The starting design is a 118-residue nanobody, modelled with its CDR2 lying along a strand of the target and its CDR3 reaching toward nearby helices and a loop. The target is a calcineurin-like phosphoesterase domain-containing protein from Paenibacillus baekrokdamisoli. Nothing here is measured: structures and binding effects alike are computational predictions.

Target sequence: MHSSGGLFHVPLCIIIGFPFFHEDSHHIYVHAGLNPQYENWKEQTKHEFMYIKEPFLNHPTTVDKIVVFGHTKAMDIHGKADVWFGGDKIGIDGGCAYGLQLNCLEIRGKNDYAVYSVNCSHHEQPSEADGIVLKKR

Starting binder sequence: EVQLQESGGGLVQAGGSLRLSCAASGSISSINEMGWYRQAPGKQREVVAVILPGGIRAYVDSVKGRFTISRDNAKNTVYLQMNSLKPEDTAVYYCNVALDPRGLDQEWGKGTLVTVSS

Residues are numbered sequentially along each chain, without an antibody numbering scheme. The backbones of binder Y59 and D61 hydrogen-bond to the target strand carrying Y113 and V115, while binder V50, L52 and A58 gather around target F85. Binder R102 reaches target E54, N58, D76, I77 and W84, and binder Y37, N96, Q106 and W108 surround target K80. Each variant is made from and compared with the reference, the best design so far, which is initially this one.

Variant 1 changes N to H at position 32, E to Q at 33, G to D at 55 and A to N at 98. After these edits, the binder is predicted to show a large loss in affinity. Of the four original residues, only E33 meets the target, grazing its K80 and F85. The variant has no reliable pose, and such sparse contacts do not explain why.

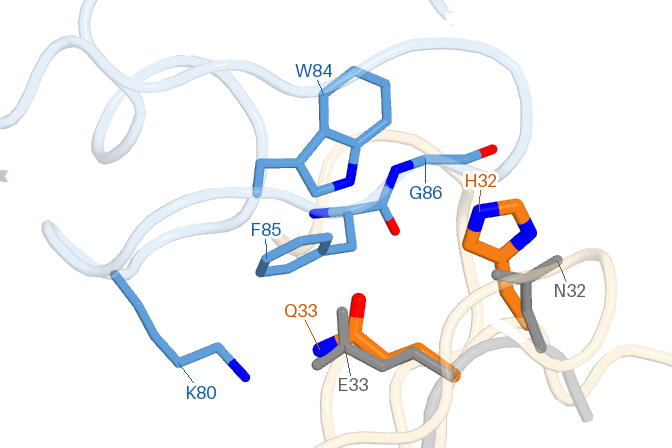
E to Q at 33 and N to H at 32 are overlaid on the reference pose, with old side chains gray, new ones orange and target K80, W84, F85 and G86 blue. The close-ups each come from a single predicted structure, whose polar contacts are dashed; some don't hold up in repeat predictions, and the text doesn't count them.

Variant 2 changes R to Y at position 57, N to D at 96, G to S at 103 and Q to P at 106. For predicted binding, the combination is very harmful. Binder N96 and Q106 both hydrogen-bond to target K80 in the reference, and Q106 also bonds to the backbone of target H78. Proline lacks glutamine's side-chain amide and restricts the loop, which may contribute, though no edit is isolated.

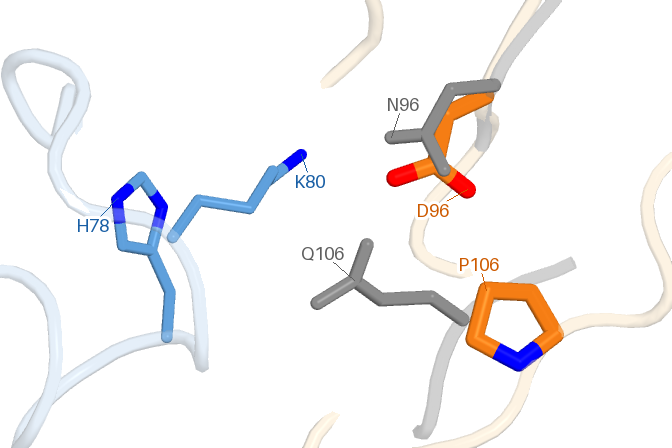
Q to P at 106 and N to D at 96 are overlaid on the reference pose near target H78 and K80.

Variant 3 changes only G to D at position 55. This mutant is expected to bind far less avidly than the reference. Binder G55 has no lasting contact with the target, and the variant cannot be placed with confidence, so the contacts leave the loss unexplained.

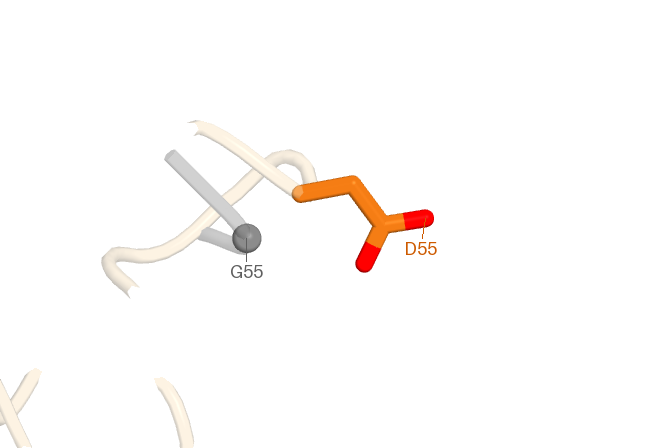
G to D at 55 is shown with no target residue near enough to draw.

Variant 4 changes N to H at position 32, E to Q at 33, A to L at 98 and L to F at 99. The binder bearing these edits is modelled to engage the target much less tightly than the reference. Only the light touch of binder E33 on target K80 and F85 is directly at stake, yet the pose becomes uncertain. Residues outside the interface may matter through loop shape.

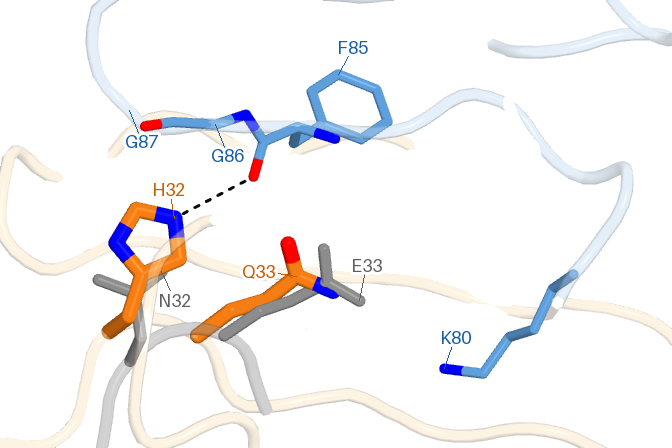
N to H at 32 and E to Q at 33 appear with target K80, F85, G86 and G87.

Variant 5 changes E to D at position 33, L to I at 52, N to E at 96 and G to A at 103. In the prediction, this seems to hurt binding badly. In the reference, binder L52 rests on target F85 and binder N96 hydrogen-bonds to target K80. Moving a branch point or lengthening a polar side chain could upset either fit, but there is no dependable new pose to check.

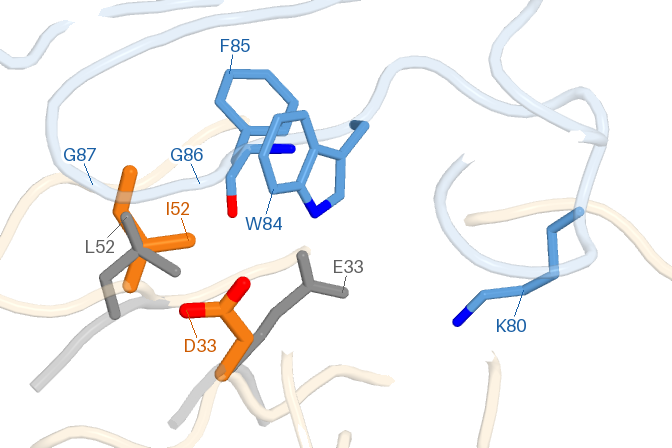
L to I at 52 and E to D at 33 are overlaid on the reference pose near target K80, W84 and F85.

Variant 6 changes Y to P at position 59. After this edit, computed affinity falls far below that of the reference. Binder Y59 pairs its backbone with those of target Y113 and V115. Proline has no backbone NH to donate and fits poorly into a paired strand, so it probably disrupts this connection.

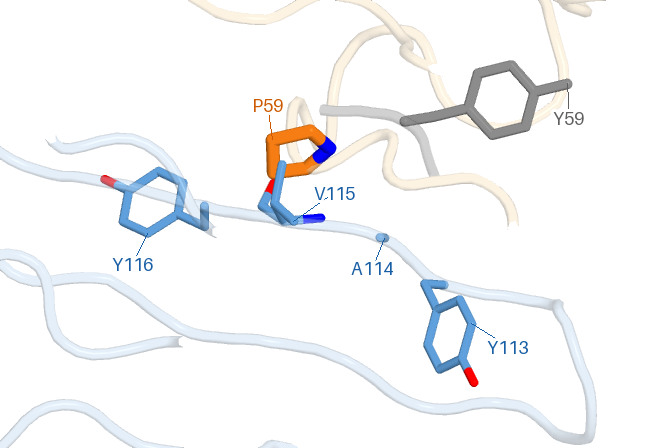
Y to P at 59 is overlaid on the reference pose beside target Y113, A114, V115 and Y116.

Variant 7 changes R to A at position 102. For modelled binding, the edit is severely harmful. Binder R102 forms a salt bridge with target E54, hydrogen-bonds to target N58 and the backbones of D76 and I77, and leans against I77. Alanine offers neither the reach nor the charged, hydrogen-donating tip, which likely explains why no clear pose remains.

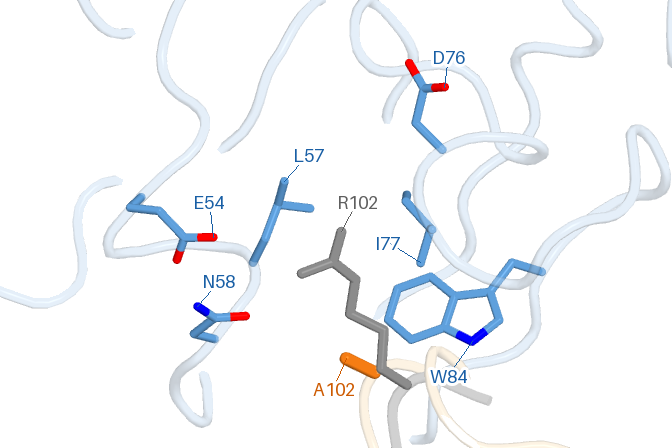
R to A at 102 appears with target E54, N58, D76, I77 and W84.

Variant 8 changes R to K at position 57, A to L at 58, Y to V at 59 and L to V at 104. The mutant is predicted to bind much less avidly than the reference. Three edits fall in the segment that follows the target strand, where binder A58 sits against target F85 and Y113. Leucine might crowd that space, but the pose is unresolved and any of the edits could contribute.

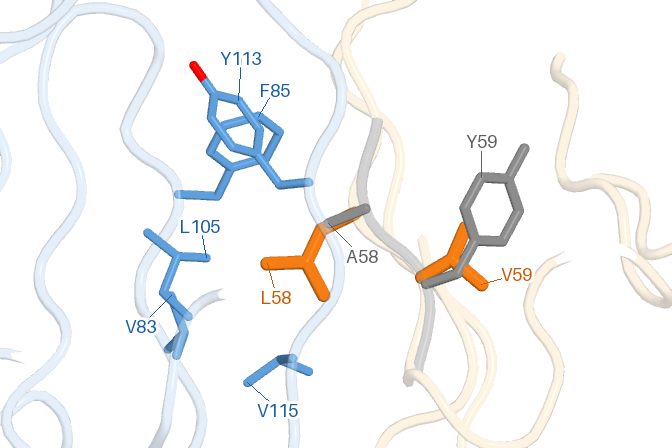
A to L at 58 and Y to V at 59 appear with target F85, Y113 and V115.

Variant 9 changes I to D at position 56. With this edit, the binder is expected to engage the target far less tightly than the reference. Binder I56 lies against target N111 and Y113. Aspartate would replace a nonpolar surface with a charge that is costly to remove from water, plausibly a poor match for the tyrosine ring.

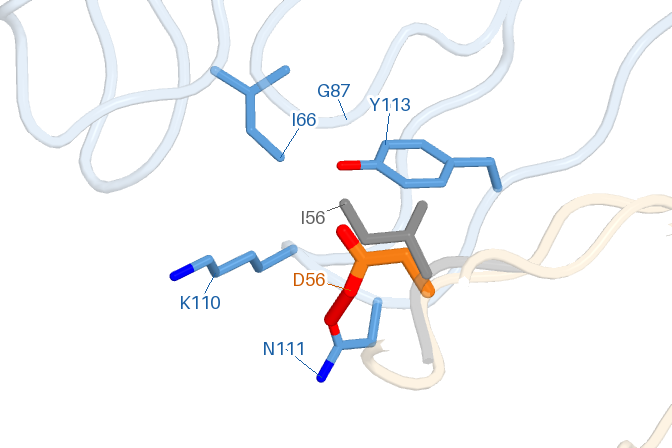
I to D at 56 appears with target I66, N111 and Y113.

Variant 10 changes N to F at position 32, G to D at 55, Y to L at 59 and L to T at 104. By computation, this set seems to help binding, and all four edits pass into the new reference. Binder F32 settles on target G86, where N32 had no stable contact; glycine leaves its backbone accessible to a flat ring. Binder L59 keeps the backbone bonds to target Y113 and V115, showing that they do not require tyrosine. Binder D55 grazes target N111, and T104 gives up a faint contact with target I77.

Elsewhere, binder R57 gains a backbone bond to target N111, and binder P101 takes over the bond to target W84 from R102, which now packs against that ring. Bonds from binder Q44 to target N119 and from R102 to target D76 disappear. No single edit can take the credit, and D55, very damaging alone, is evidently tolerated in this company.

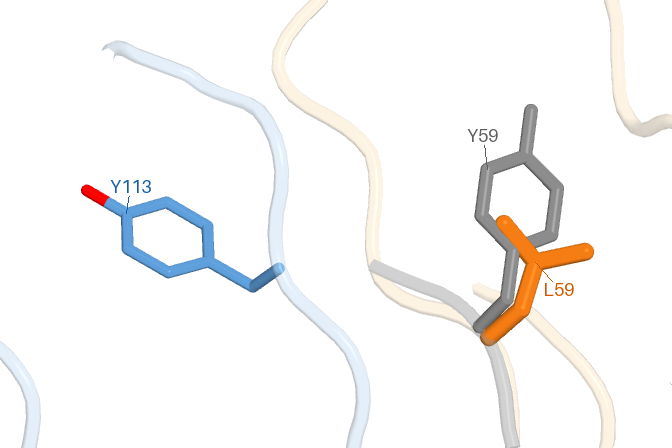
Y to L at 59 appears beside target Y113.

Variant 11 changes A to V at position 58. After this edit, the binder shows a predicted gain in affinity, and V58 is carried forward. Valine keeps alanine's contacts with target F85 and Y113 and adds target A114 and V115, while binder V60 also comes to rest on V115. The two extra methyl groups appear to fill spare nonpolar space. That seems to outweigh the loss of binder I56's packing on target Y113 and of binder R57's backbone bonds to target N111 and Y113.

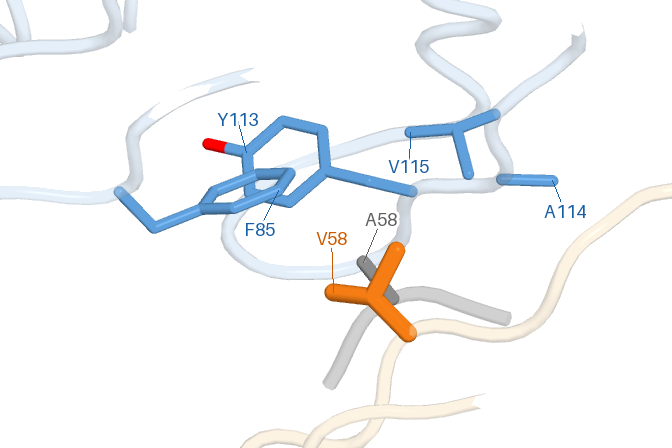
A to V at 58 appears with target F85, Y113, A114 and V115.

Variant 12 changes L to H at position 59, N to V at 96, R to W at 102 and G to Y at 103. For computed binding, these edits are highly detrimental. Valine cannot reproduce the hydrogen bond from binder N96 to target K80, and tryptophan is unlikely to mimic binder R102's bonds to target N58 and the I77 backbone. Both are plausible causes, though no trustworthy pose emerges.

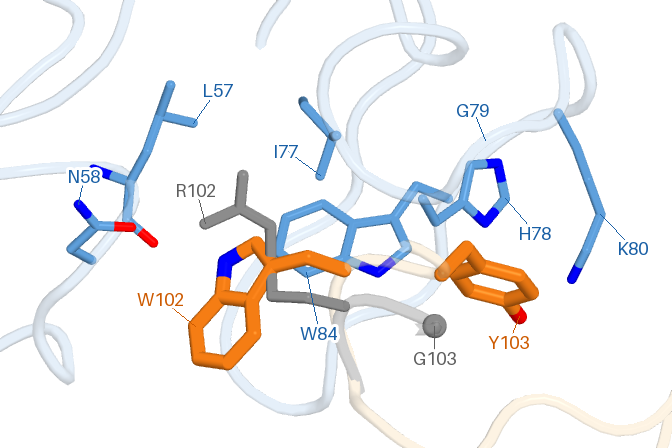
R to W at 102 and G to Y at 103 are overlaid on the reference pose near target N58, I77, H78 and W84.

Variant 13 changes E to Q at position 33. The mutant is expected to bind far less avidly than the reference. Binder E33 only brushes target K80. Removing its charge might weaken an attraction in this setting, but so slight a contact does not account for the size of the loss.

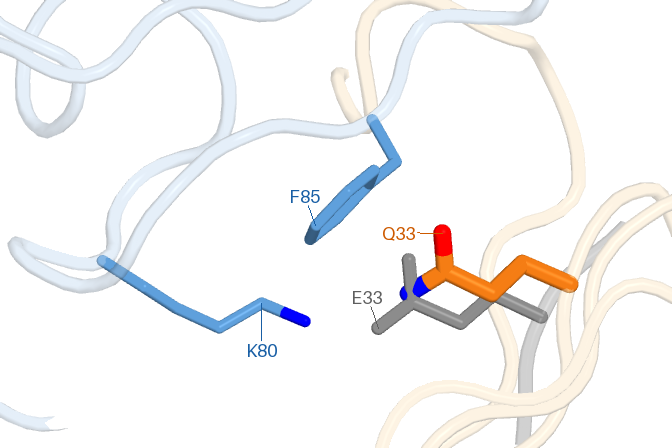
E to Q at 33 appears with target K80 and F85.

Variant 14 changes E to W at position 33, R to W at 57, R to S at 102 and Q to W at 106. This binder is modelled to hold the target much less tightly than the reference does. Serine is probably too short to span target N58, I77 and W84 as binder R102 does. Three bulky rings also need room, one replacing binder Q106 and its bond to target H78, so the cause cannot be narrowed to one edit.

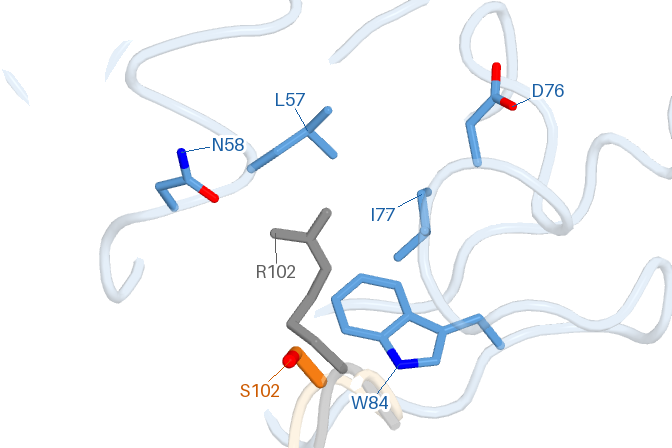
R to S at 102 is overlaid on the reference pose near target N58, I77 and W84.

Variant 15 changes F to A at position 32, L to Y at 52, R to L at 57 and V to I at 58. In the prediction, this seems to hurt binding greatly. Alanine removes the ring resting on target G86, while binder positions 52 and 58 both grow beside target F85. Lost packing and crowding are reasonable guesses in the absence of a settled pose.

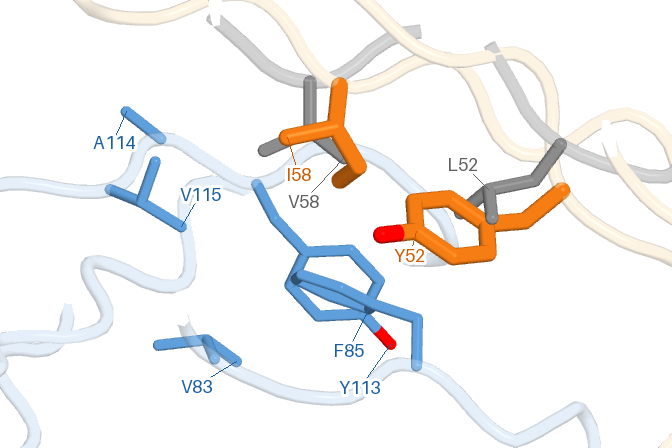
V to I at 58 and L to Y at 52 appear with target F85, Y113 and V115.

Variant 16 changes E to Q at position 33, G to K at 54, A to Q at 98 and L to F at 99. After these edits, the binder is predicted to gain affinity, and it becomes the reference with all four retained. The pose shifts. Binder K54 makes a backbone hydrogen bond to target N111, where G54 had no regular contact. Binder Q33 now brushes target F85 instead of K80, binder Q98 grazes K80, and position 99 still has no steady partner.

Binder I56 regains target Y113, binder R57 recovers its backbone bond to target N111, and binder Y37 trades packing on target K80 for a hydrogen bond. Binder V47 and V58 lose their contacts with target D82 and A114, respectively. The benefit may come from this overall reseating, which could also explain why Q33 is acceptable here despite its large cost alone.

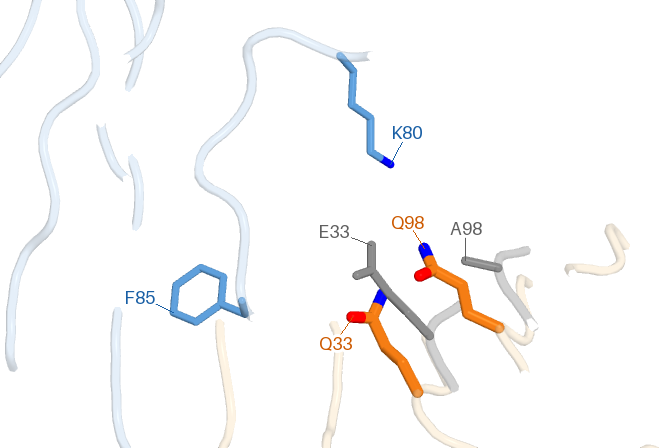
E to Q at 33 and A to Q at 98 appear with target K80 and F85.

Variant 17 changes L to I at position 52, I to Y at 56, V to L at 58 and R to N at 102. For predicted binding, the set is very harmful. The binder adopts a different pose, in which the three edited CDR2 residues leave the patch around target F85 and Y113. Binder I52 meets target C104 and Y116, Y56 meets target V10, E106 and Y116, and L58 meets target P11, L102 and C104. Binder N102 keeps none of arginine's hold on target N58 and I77. The new contacts, even with a hydrogen bond from Y56 to target E106, apparently cannot replace the old ones.

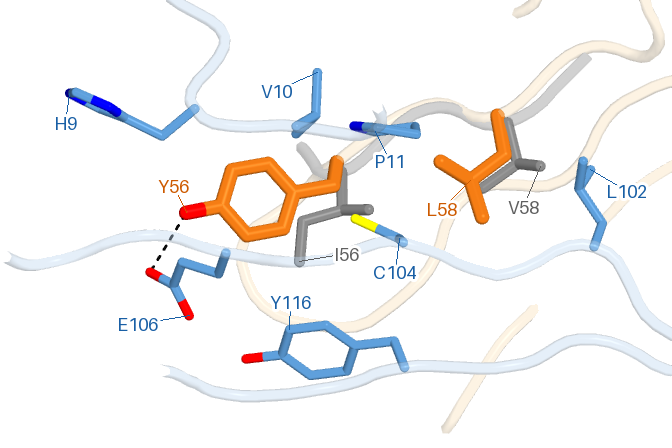
V to L at 58 and I to Y at 56 are shown with the two binders overlaid near target V10, P11, C104, E106 and Y116.

Variant 18 changes F to Y at position 32, L to I at 52, K to Y at 54 and L to Q at 59. The mutant is expected to bind much less avidly than the reference. Binder K54 and L59 bond through their backbones, which the replacements could in principle preserve. Binder F32 on target G86 and G87, and binder L52 on target F85, may be sensitive to small changes in shape, but without a reliable pose the cause stays open.

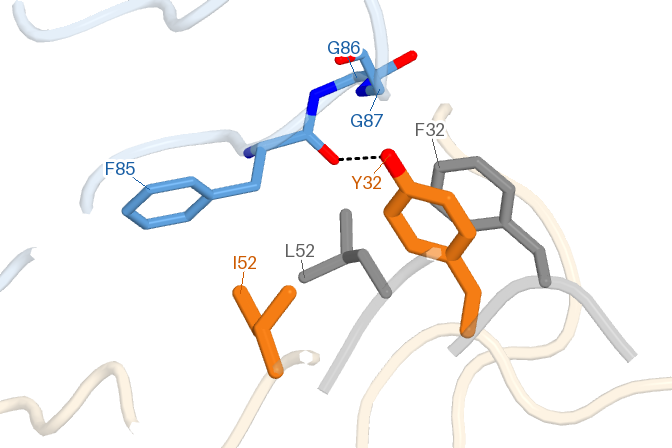
F to Y at 32 and L to I at 52 appear with target F85, G86 and G87.

The best design overall is variant 16, which also carries the edits of variants 10 and 11. Its interface is modelled with confidence, and it is predicted to bind far better than the starting design.

Final binder sequence: EVQLQESGGGLVQAGGSLRLSCAASGSISSIFQMGWYRQAPGKQREVVAVILPKDIRVLVDSVKGRFTISRDNAKNTVYLQMNSLKPEDTAVYYCNVQFDPRGTDQEWGKGTLVTVSS

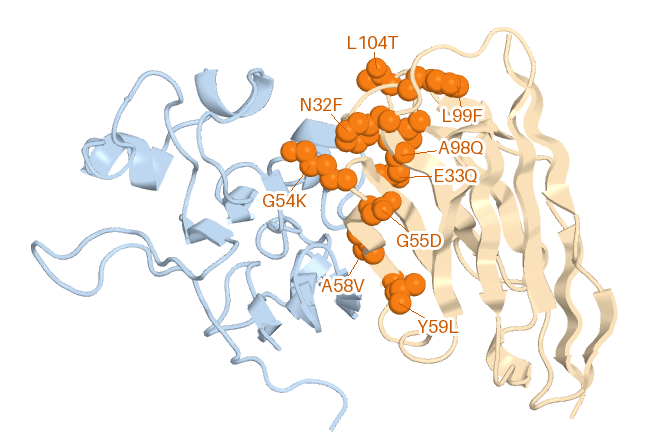
The whole final complex shows the target in pale blue, the binder in pale orange and the side chains that differ from the start as orange spheres.

The predictions favor a binder whose backbone at positions 57, 59 and 61 pairs with target N111, Y113 and V115, supported by modest nonpolar side chains: L52 on target F85, I56 on target N111 and Y113, and V58 among target F85, Y113 and V115. Valine at 58 is the one gain traced to a single edit. They also favor arginine at binder position 102, reaching target N58 and I77, beside the backbone bond from P101 to target W84. A ring at binder position 32 over target G86 and G87, a backbone bond from K54 to target N111, and framework contacts from Y37 to target K80 and K64 to target E106 accompany the best result, though none is tested alone.

The predictions disfavor proline at binder position 59, aspartate at 56 and shortening R102 to alanine. Every variant that replaces binder L52 or N96, or goes larger than valine at 58, also fares poorly, although always alongside other edits. At the rim of the interface the preferences depend on context: binder D55 and Q33 each sharply weaken predicted binding alone, yet both belong to the best design.